Biochemist: The target is a ferrous iron transporter FeoA-like domain-containing protein from Alphaproteobacteria.

Its sequence is: MAIKYLSDLKKGEEATILGFDPQSCQDIDFARDLEDRLLEIGFEEGLNVKILHEGPISRDPIAIRIGQMTVALRRMEAAAVRINNGKS

The starting minibinder is: PPYDLSEEEMERIGDEVAKMLGFSEKEIEGTRKIIKKNKDKARKFLNQYLSNPGLSKFEIRQMFEMLMLGLQ

Here is the predicted structure of the unmutated complex.
């Protein structure tokens, strides 16, 4: 099975969070802070996520709905979030 | 808004925020265009930023990136 990440989703696509994989972030200090902040806002296994918008600057940031919250992530940060969209 | 920011001040402070957040020169040019096109929203963000020195880098980034997305 291919591993999929939140950064792989297109606008309007939905998925379920499987976990956080900090090794996909190149900035270690940012990865620690991002993981802590994602946990604070409710990133956890089983939450539904949806890509709402893509930004105008190099397609960054992306606006994501997580449960009932909206969060802005850059694509390289979204690459740290593992997802399952029901497809193999 | 507590600060009456000129366009010149908004651009200068917006550049500072983008640099602090690690934006490249190309990305900073993009943020200038968005601020110029969305002055009311940009002024609102910058007033929040200036009025709240205790905001974390992550919080500042969320606010700034929402401005870039056109979300407030």

Structural biologist: All structures and binding outcomes here come from prediction rather than measurement.

Biochemist: What happens to binding in the Gly30Ala variant?

Structural biologist: It likely stays put, so the parent sequence is unchanged. Gly30, in the binder's second helix, only grazes target Ile57. Alanine adds a methyl group, but this variant cannot be placed reliably enough to say what it touches.

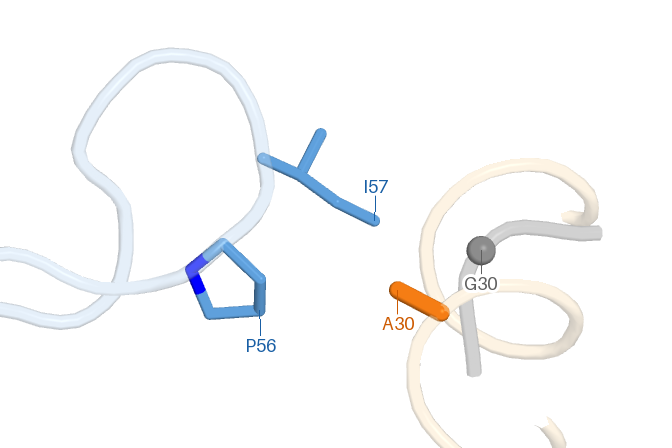
Gly30Ala near target Pro56 and Ile57, with the old side chain gray, the new one orange and target residues blue. Each close-up shows one of several predicted models, with close polar atoms joined by dashes; the text counts only contacts that most of the models share.

Biochemist: Would Glu27Ile+Glu65Gln impair recognition of the target?

Structural biologist: Yes, recognition is predicted to suffer. Binder Glu27, in helix 2, lies against target Ile57 and forms a salt bridge with target Arg74, while binder Glu65, in helix 4, touches target Pro61. Isoleucine cannot form that bridge, a plausible cause, but the new pose is uncertain and two mutations are involved.

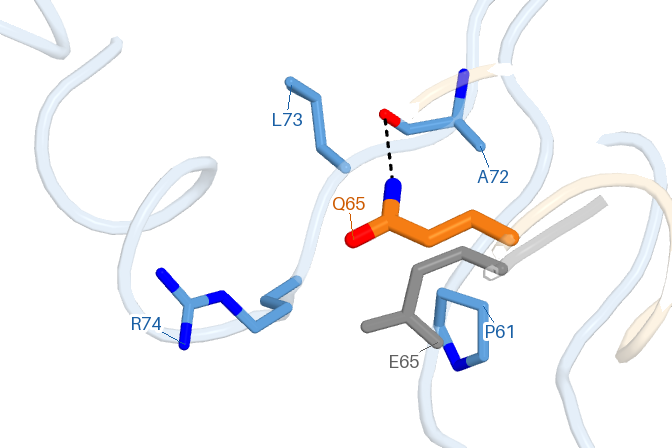
Glu65Gln with target Pro61, Ala72, Leu73 and Arg74.

Biochemist: What's the effect of Phe23Tyr+Ile34Val on binding?

Structural biologist: Positive, by prediction, and this becomes the parent sequence. In a binder loop, Tyr23 rests against target Arg74, which phenylalanine only brushes. In helix 2, the smaller Val34 gives up isoleucine's packing against target Pro56 and Ile57, just grazing the proline. Binder Thr31 now meets Ile57, and binder Glu65 reaches Arg74, though near the like-charged target Glu77. Neither mutation can be credited alone.

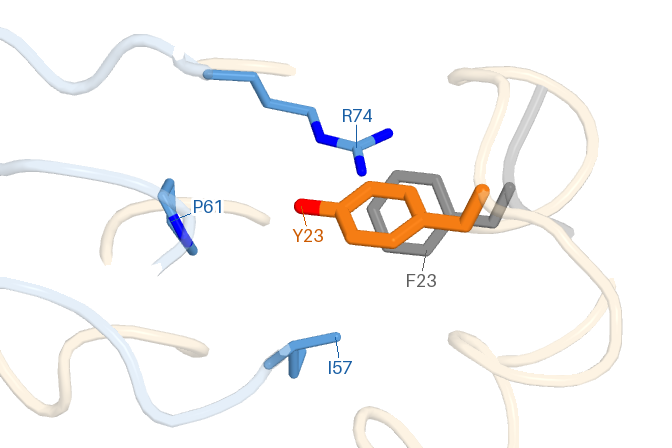
Phe23Tyr with target Ile57, Pro61 and Arg74.

Biochemist: What happens to binding with Met66Phe?

Structural biologist: It likely stays about the same, so methionine remains. Either side chain, projecting from helix 4, covers target strand residues Thr70, Val71 and Ala72. That surface seems to accept both hydrophobic shapes without rewarding the ring.

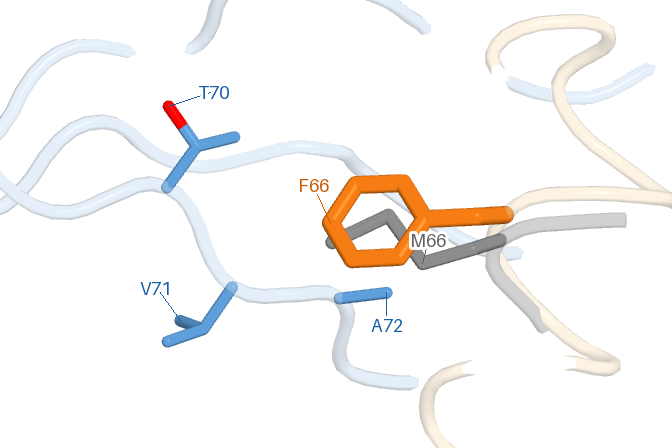
Met66Phe with target Thr70, Val71 and Ala72.

Biochemist: Suppose I say Phe58Tyr+Leu69Gly impairs recognition. True?

Structural biologist: True, and the predicted loss is large. Both sit in helix 4, where Phe58 contacts target Arg37 and Ile41, and Leu69 nestles among target His53, Glu54, Pro61, Ile62 and Ala63. Glycine would vacate that patch and could loosen the helix, but there is no dependable pose, and tyrosine's hydroxyl may also contribute.

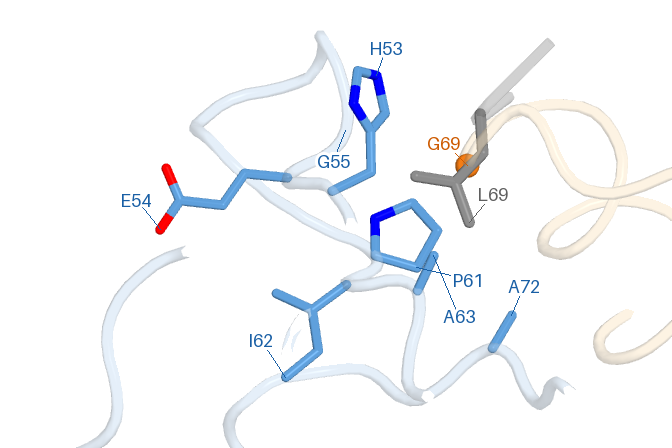
Leu69Gly with target His53, Glu54, Pro61, Ile62 and Ala63.

Biochemist: What's the effect of Met68Leu on binding?

Structural biologist: Positive in the prediction, so Leu68 joins the parent sequence. Both residues reach from helix 4 to target Ile57 and Pro61, so the contacts don't explain the gain. Perhaps the less flexible leucine settles more readily on these nonpolar loop residues.

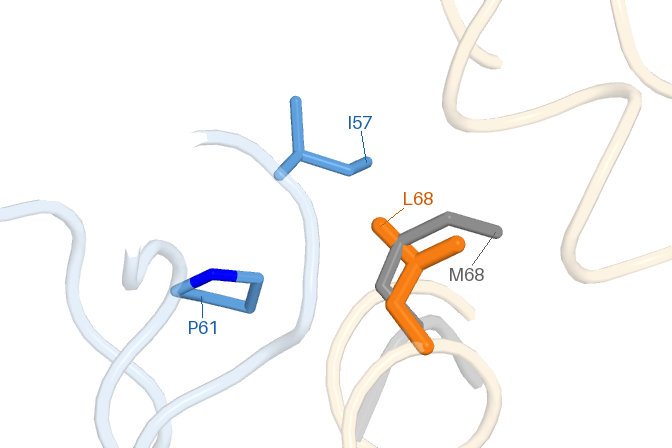
Met68Leu with target Ile57 and Pro61.

Biochemist: How does binding respond to Glu65Asp?

Structural biologist: It likely goes down. Aspartate keeps the charge and the contact with target Pro61, but is one carbon shorter. Elsewhere, target Arg74 loses its salt bridge to binder Glu27 and gains a backbone hydrogen bond with binder Leu21, possibly a poor exchange.

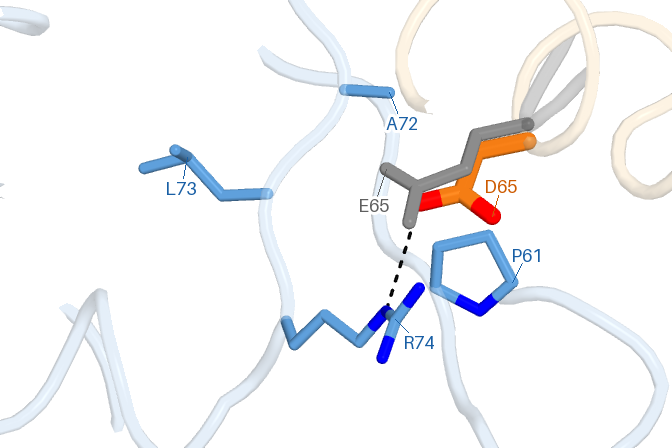
Glu65Asp with target Pro61, Ala72, Leu73 and Arg74.

Biochemist: Would Leu21Val impair recognition?

Structural biologist: No, predicted recognition holds steady, and the parent sequence keeps leucine. Leu21, in helix 1, skims target Arg74, while valine makes no lasting contact. Binder Gly22 gains a backbone hydrogen bond to Arg74, binder Thr31 leaves target Ile57, and binder Phe58 trades target Ile41 for target Phe30 and Leu34. These shifts may cancel out.

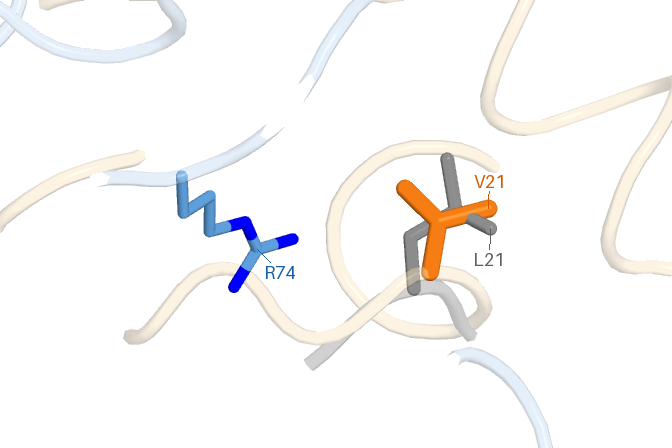
Leu21Val near target Arg74, with the old binder laid onto the new pose.

Biochemist: How does Gly70Leu affect binding?

Structural biologist: Negatively, with a large predicted drop. Neither residue at this binder loop position holds on to the target, so contacts offer no explanation. Glycine may permit a backbone turn just after helix 4 that leucine resists.

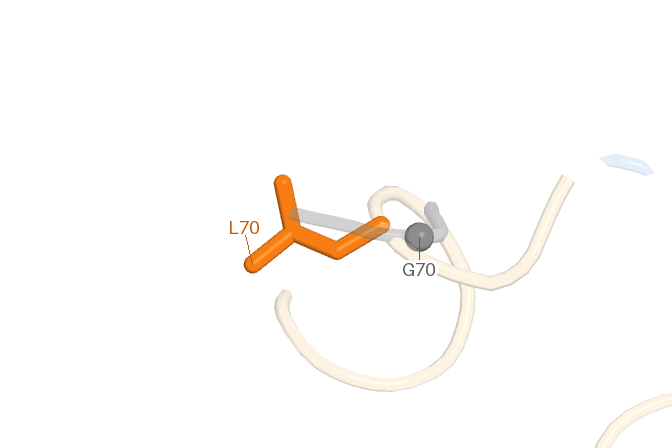
Gly70Leu, with no target residue close enough to be drawn.

Biochemist: What happens to binding in the Glu27Leu+Phe58Arg variant?

Structural biologist: It likely falls sharply, and no trustworthy pose emerges. Leucine cannot maintain Glu27's salt bridge to target Arg74. Arginine replaces a ring resting on target Ile41 with a positive charge, potentially near target Arg37. Either mutation could be costly.

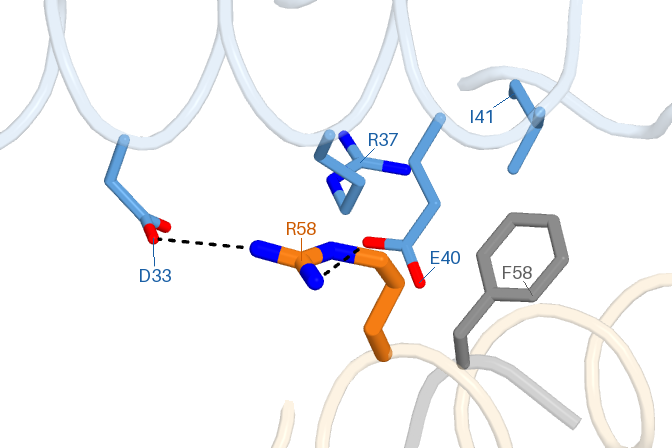
Phe58Arg with target Asp33, Arg37, Glu40 and Ile41.

Biochemist: Is it true that Leu69Trp would impair recognition?

Structural biologist: True, and severely, according to the prediction. Leucine fits against target His53, Glu54 and Pro61 through Ala63. Tryptophan's double ring is probably too bulky there, although its placement is too uncertain to show that.

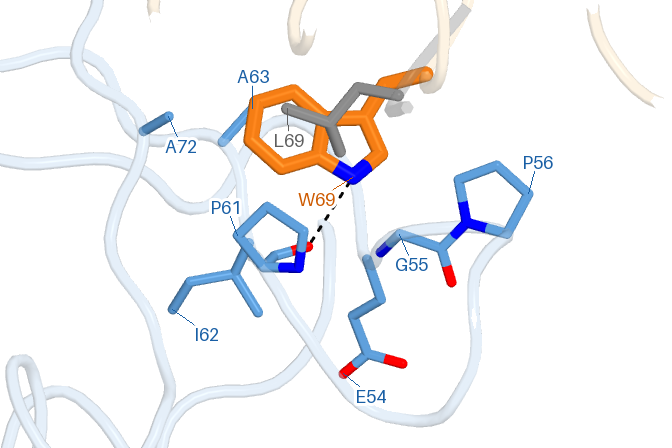
Leu69Trp with target Glu54, Gly55, Pro56, Pro61, Ile62 and Ala63.

Biochemist: What's the effect of Tyr23Gln on binding?

Structural biologist: Negative, as modelled. Glutamine loses tyrosine's contact with target Arg74, and binder Glu27 loses its bridge to that arginine, suggesting that an aromatic ring helps position it. Binder Thr31 also leaves target Ile57. Binder Leu21 gains a backbone hydrogen bond to Arg74, and binder Phe58 moves from target Ile41 to target Phe30 and Asp33, apparently without making up the loss.

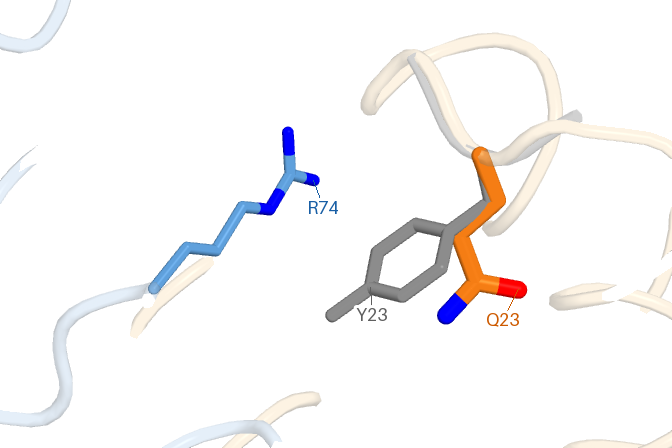
Tyr23Gln near target Arg74, with the old binder laid onto the new pose.

Biochemist: Where does binding go with Pro1Gln+Leu68Met?

Structural biologist: Likely down. Binder position 1 has no stable target contact either way. Met68 still touches target Ile57 and Pro61, but binder Gln62 loses its packing against target Ala72. Since Met68Leu alone is favorable, its reversal is the likelier cause, though Pro1Gln may contribute.

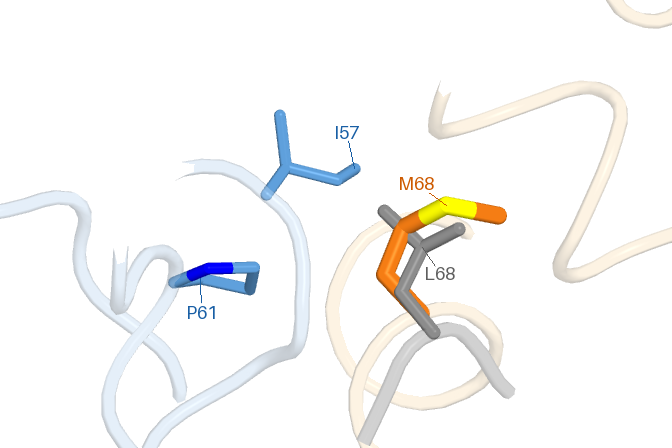
Leu68Met with target Ile57 and Pro61.

Biochemist: Suppose I say Arg61Lys impairs recognition. True?

Structural biologist: Not true; recognition is predicted to improve, and Lys61 enters the parent sequence. This helix 4 position keeps its salt bridge with target Glu77 and adds contact with target Leu73. The slimmer lysine may fit against that strand while still delivering its charge.

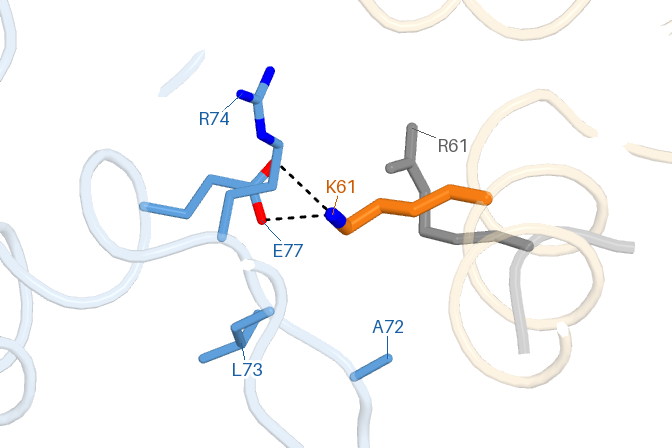
Arg61Lys with target Ala72, Leu73, Arg74 and Glu77.

Biochemist: What does Leu69Phe do for binding?

Structural biologist: The predicted effect is strongly negative. Phenylalanine keeps leucine's partners, target His53, Glu54 and Pro61 through Ala63, and even adds target Gly55, so lost contacts are not the explanation. With tryptophan also faring badly, I infer that this site prefers leucine's size and shape to a rigid ring.

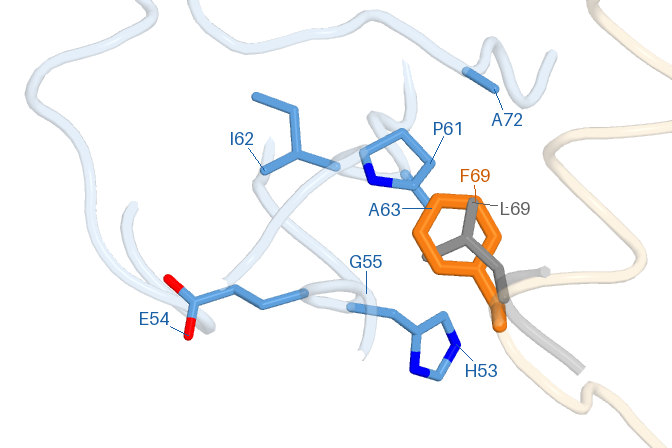
Leu69Phe with target His53, Glu54, Gly55, Pro61, Ile62 and Ala63.

Biochemist: What happens to binding with Lys61Asn?

Structural biologist: It likely goes down. Short, neutral asparagine loses both the salt bridge to target Glu77 and the contact with target Leu73. A new backbone hydrogen bond between binder Leu21 and target Arg74 seems insufficient to compensate.

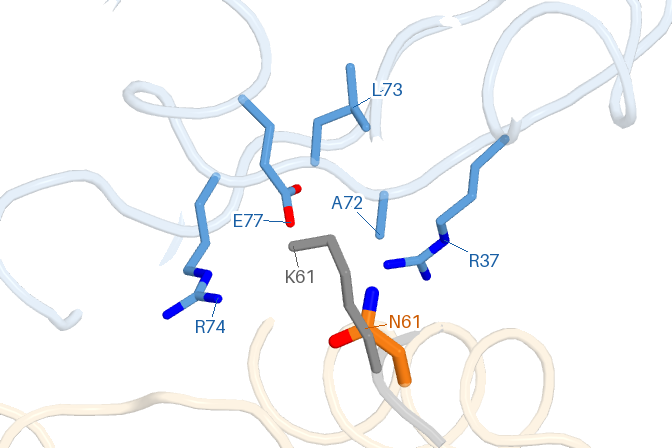
Lys61Asn with target Arg37, Ala72, Leu73, Arg74 and Glu77.

Biochemist: Which sequence comes out best overall?

Structural biologist: The one carrying Phe23Tyr+Ile34Val+Arg61Lys+Met68Leu. It is predicted to bind far better than the start, with a confidently modelled interface.

Its sequence is: PPYDLSEEEMERIGDEVAKMLGYSEKEIEGTRKVIKKNKDKARKFLNQYLSNPGLSKFEIKQMFEMLLLGLQ

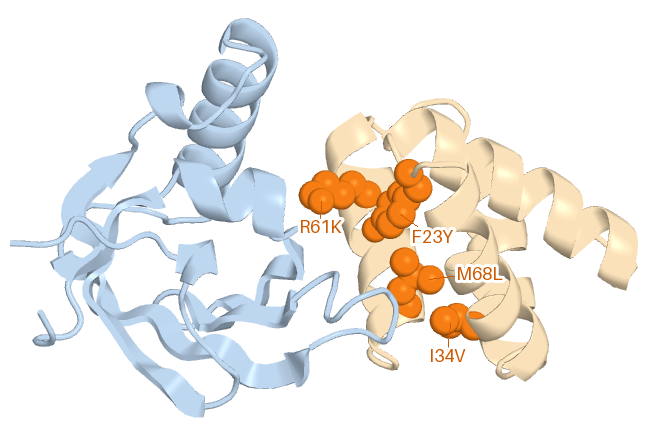
The final complex, with the target pale blue, the binder pale orange and side chains that differ from the start as orange spheres.

Biochemist: So what does this target want from a binder?

Structural biologist: The predictions favor a largely hydrophobic face on binder helix 4. That means Leu69 in the patch around target His53 and Ala63, Leu68 against target Ile57 and Pro61, methionine or phenylalanine at 66 over target Thr70 to Ala72, and Phe58 beside target Arg37 and Ile41.

Around that face they favor polar partners: binder Lys61 pairing with target Glu77, binder Gln62 hydrogen bonding to the backbone of target Ala72, and binder Glu27 and Tyr23 offering target Arg74 a negative charge and an aromatic ring.

On the binder, they disfavor aromatic rings at 69, leucine in place of Gly70, a shorter acid at 65, glutamine at 23 and a short neutral residue at 61. Removing Glu27's charge, putting arginine at 58 or cutting Leu69 back to glycine also looks unfavorable, though that evidence comes only from paired mutations.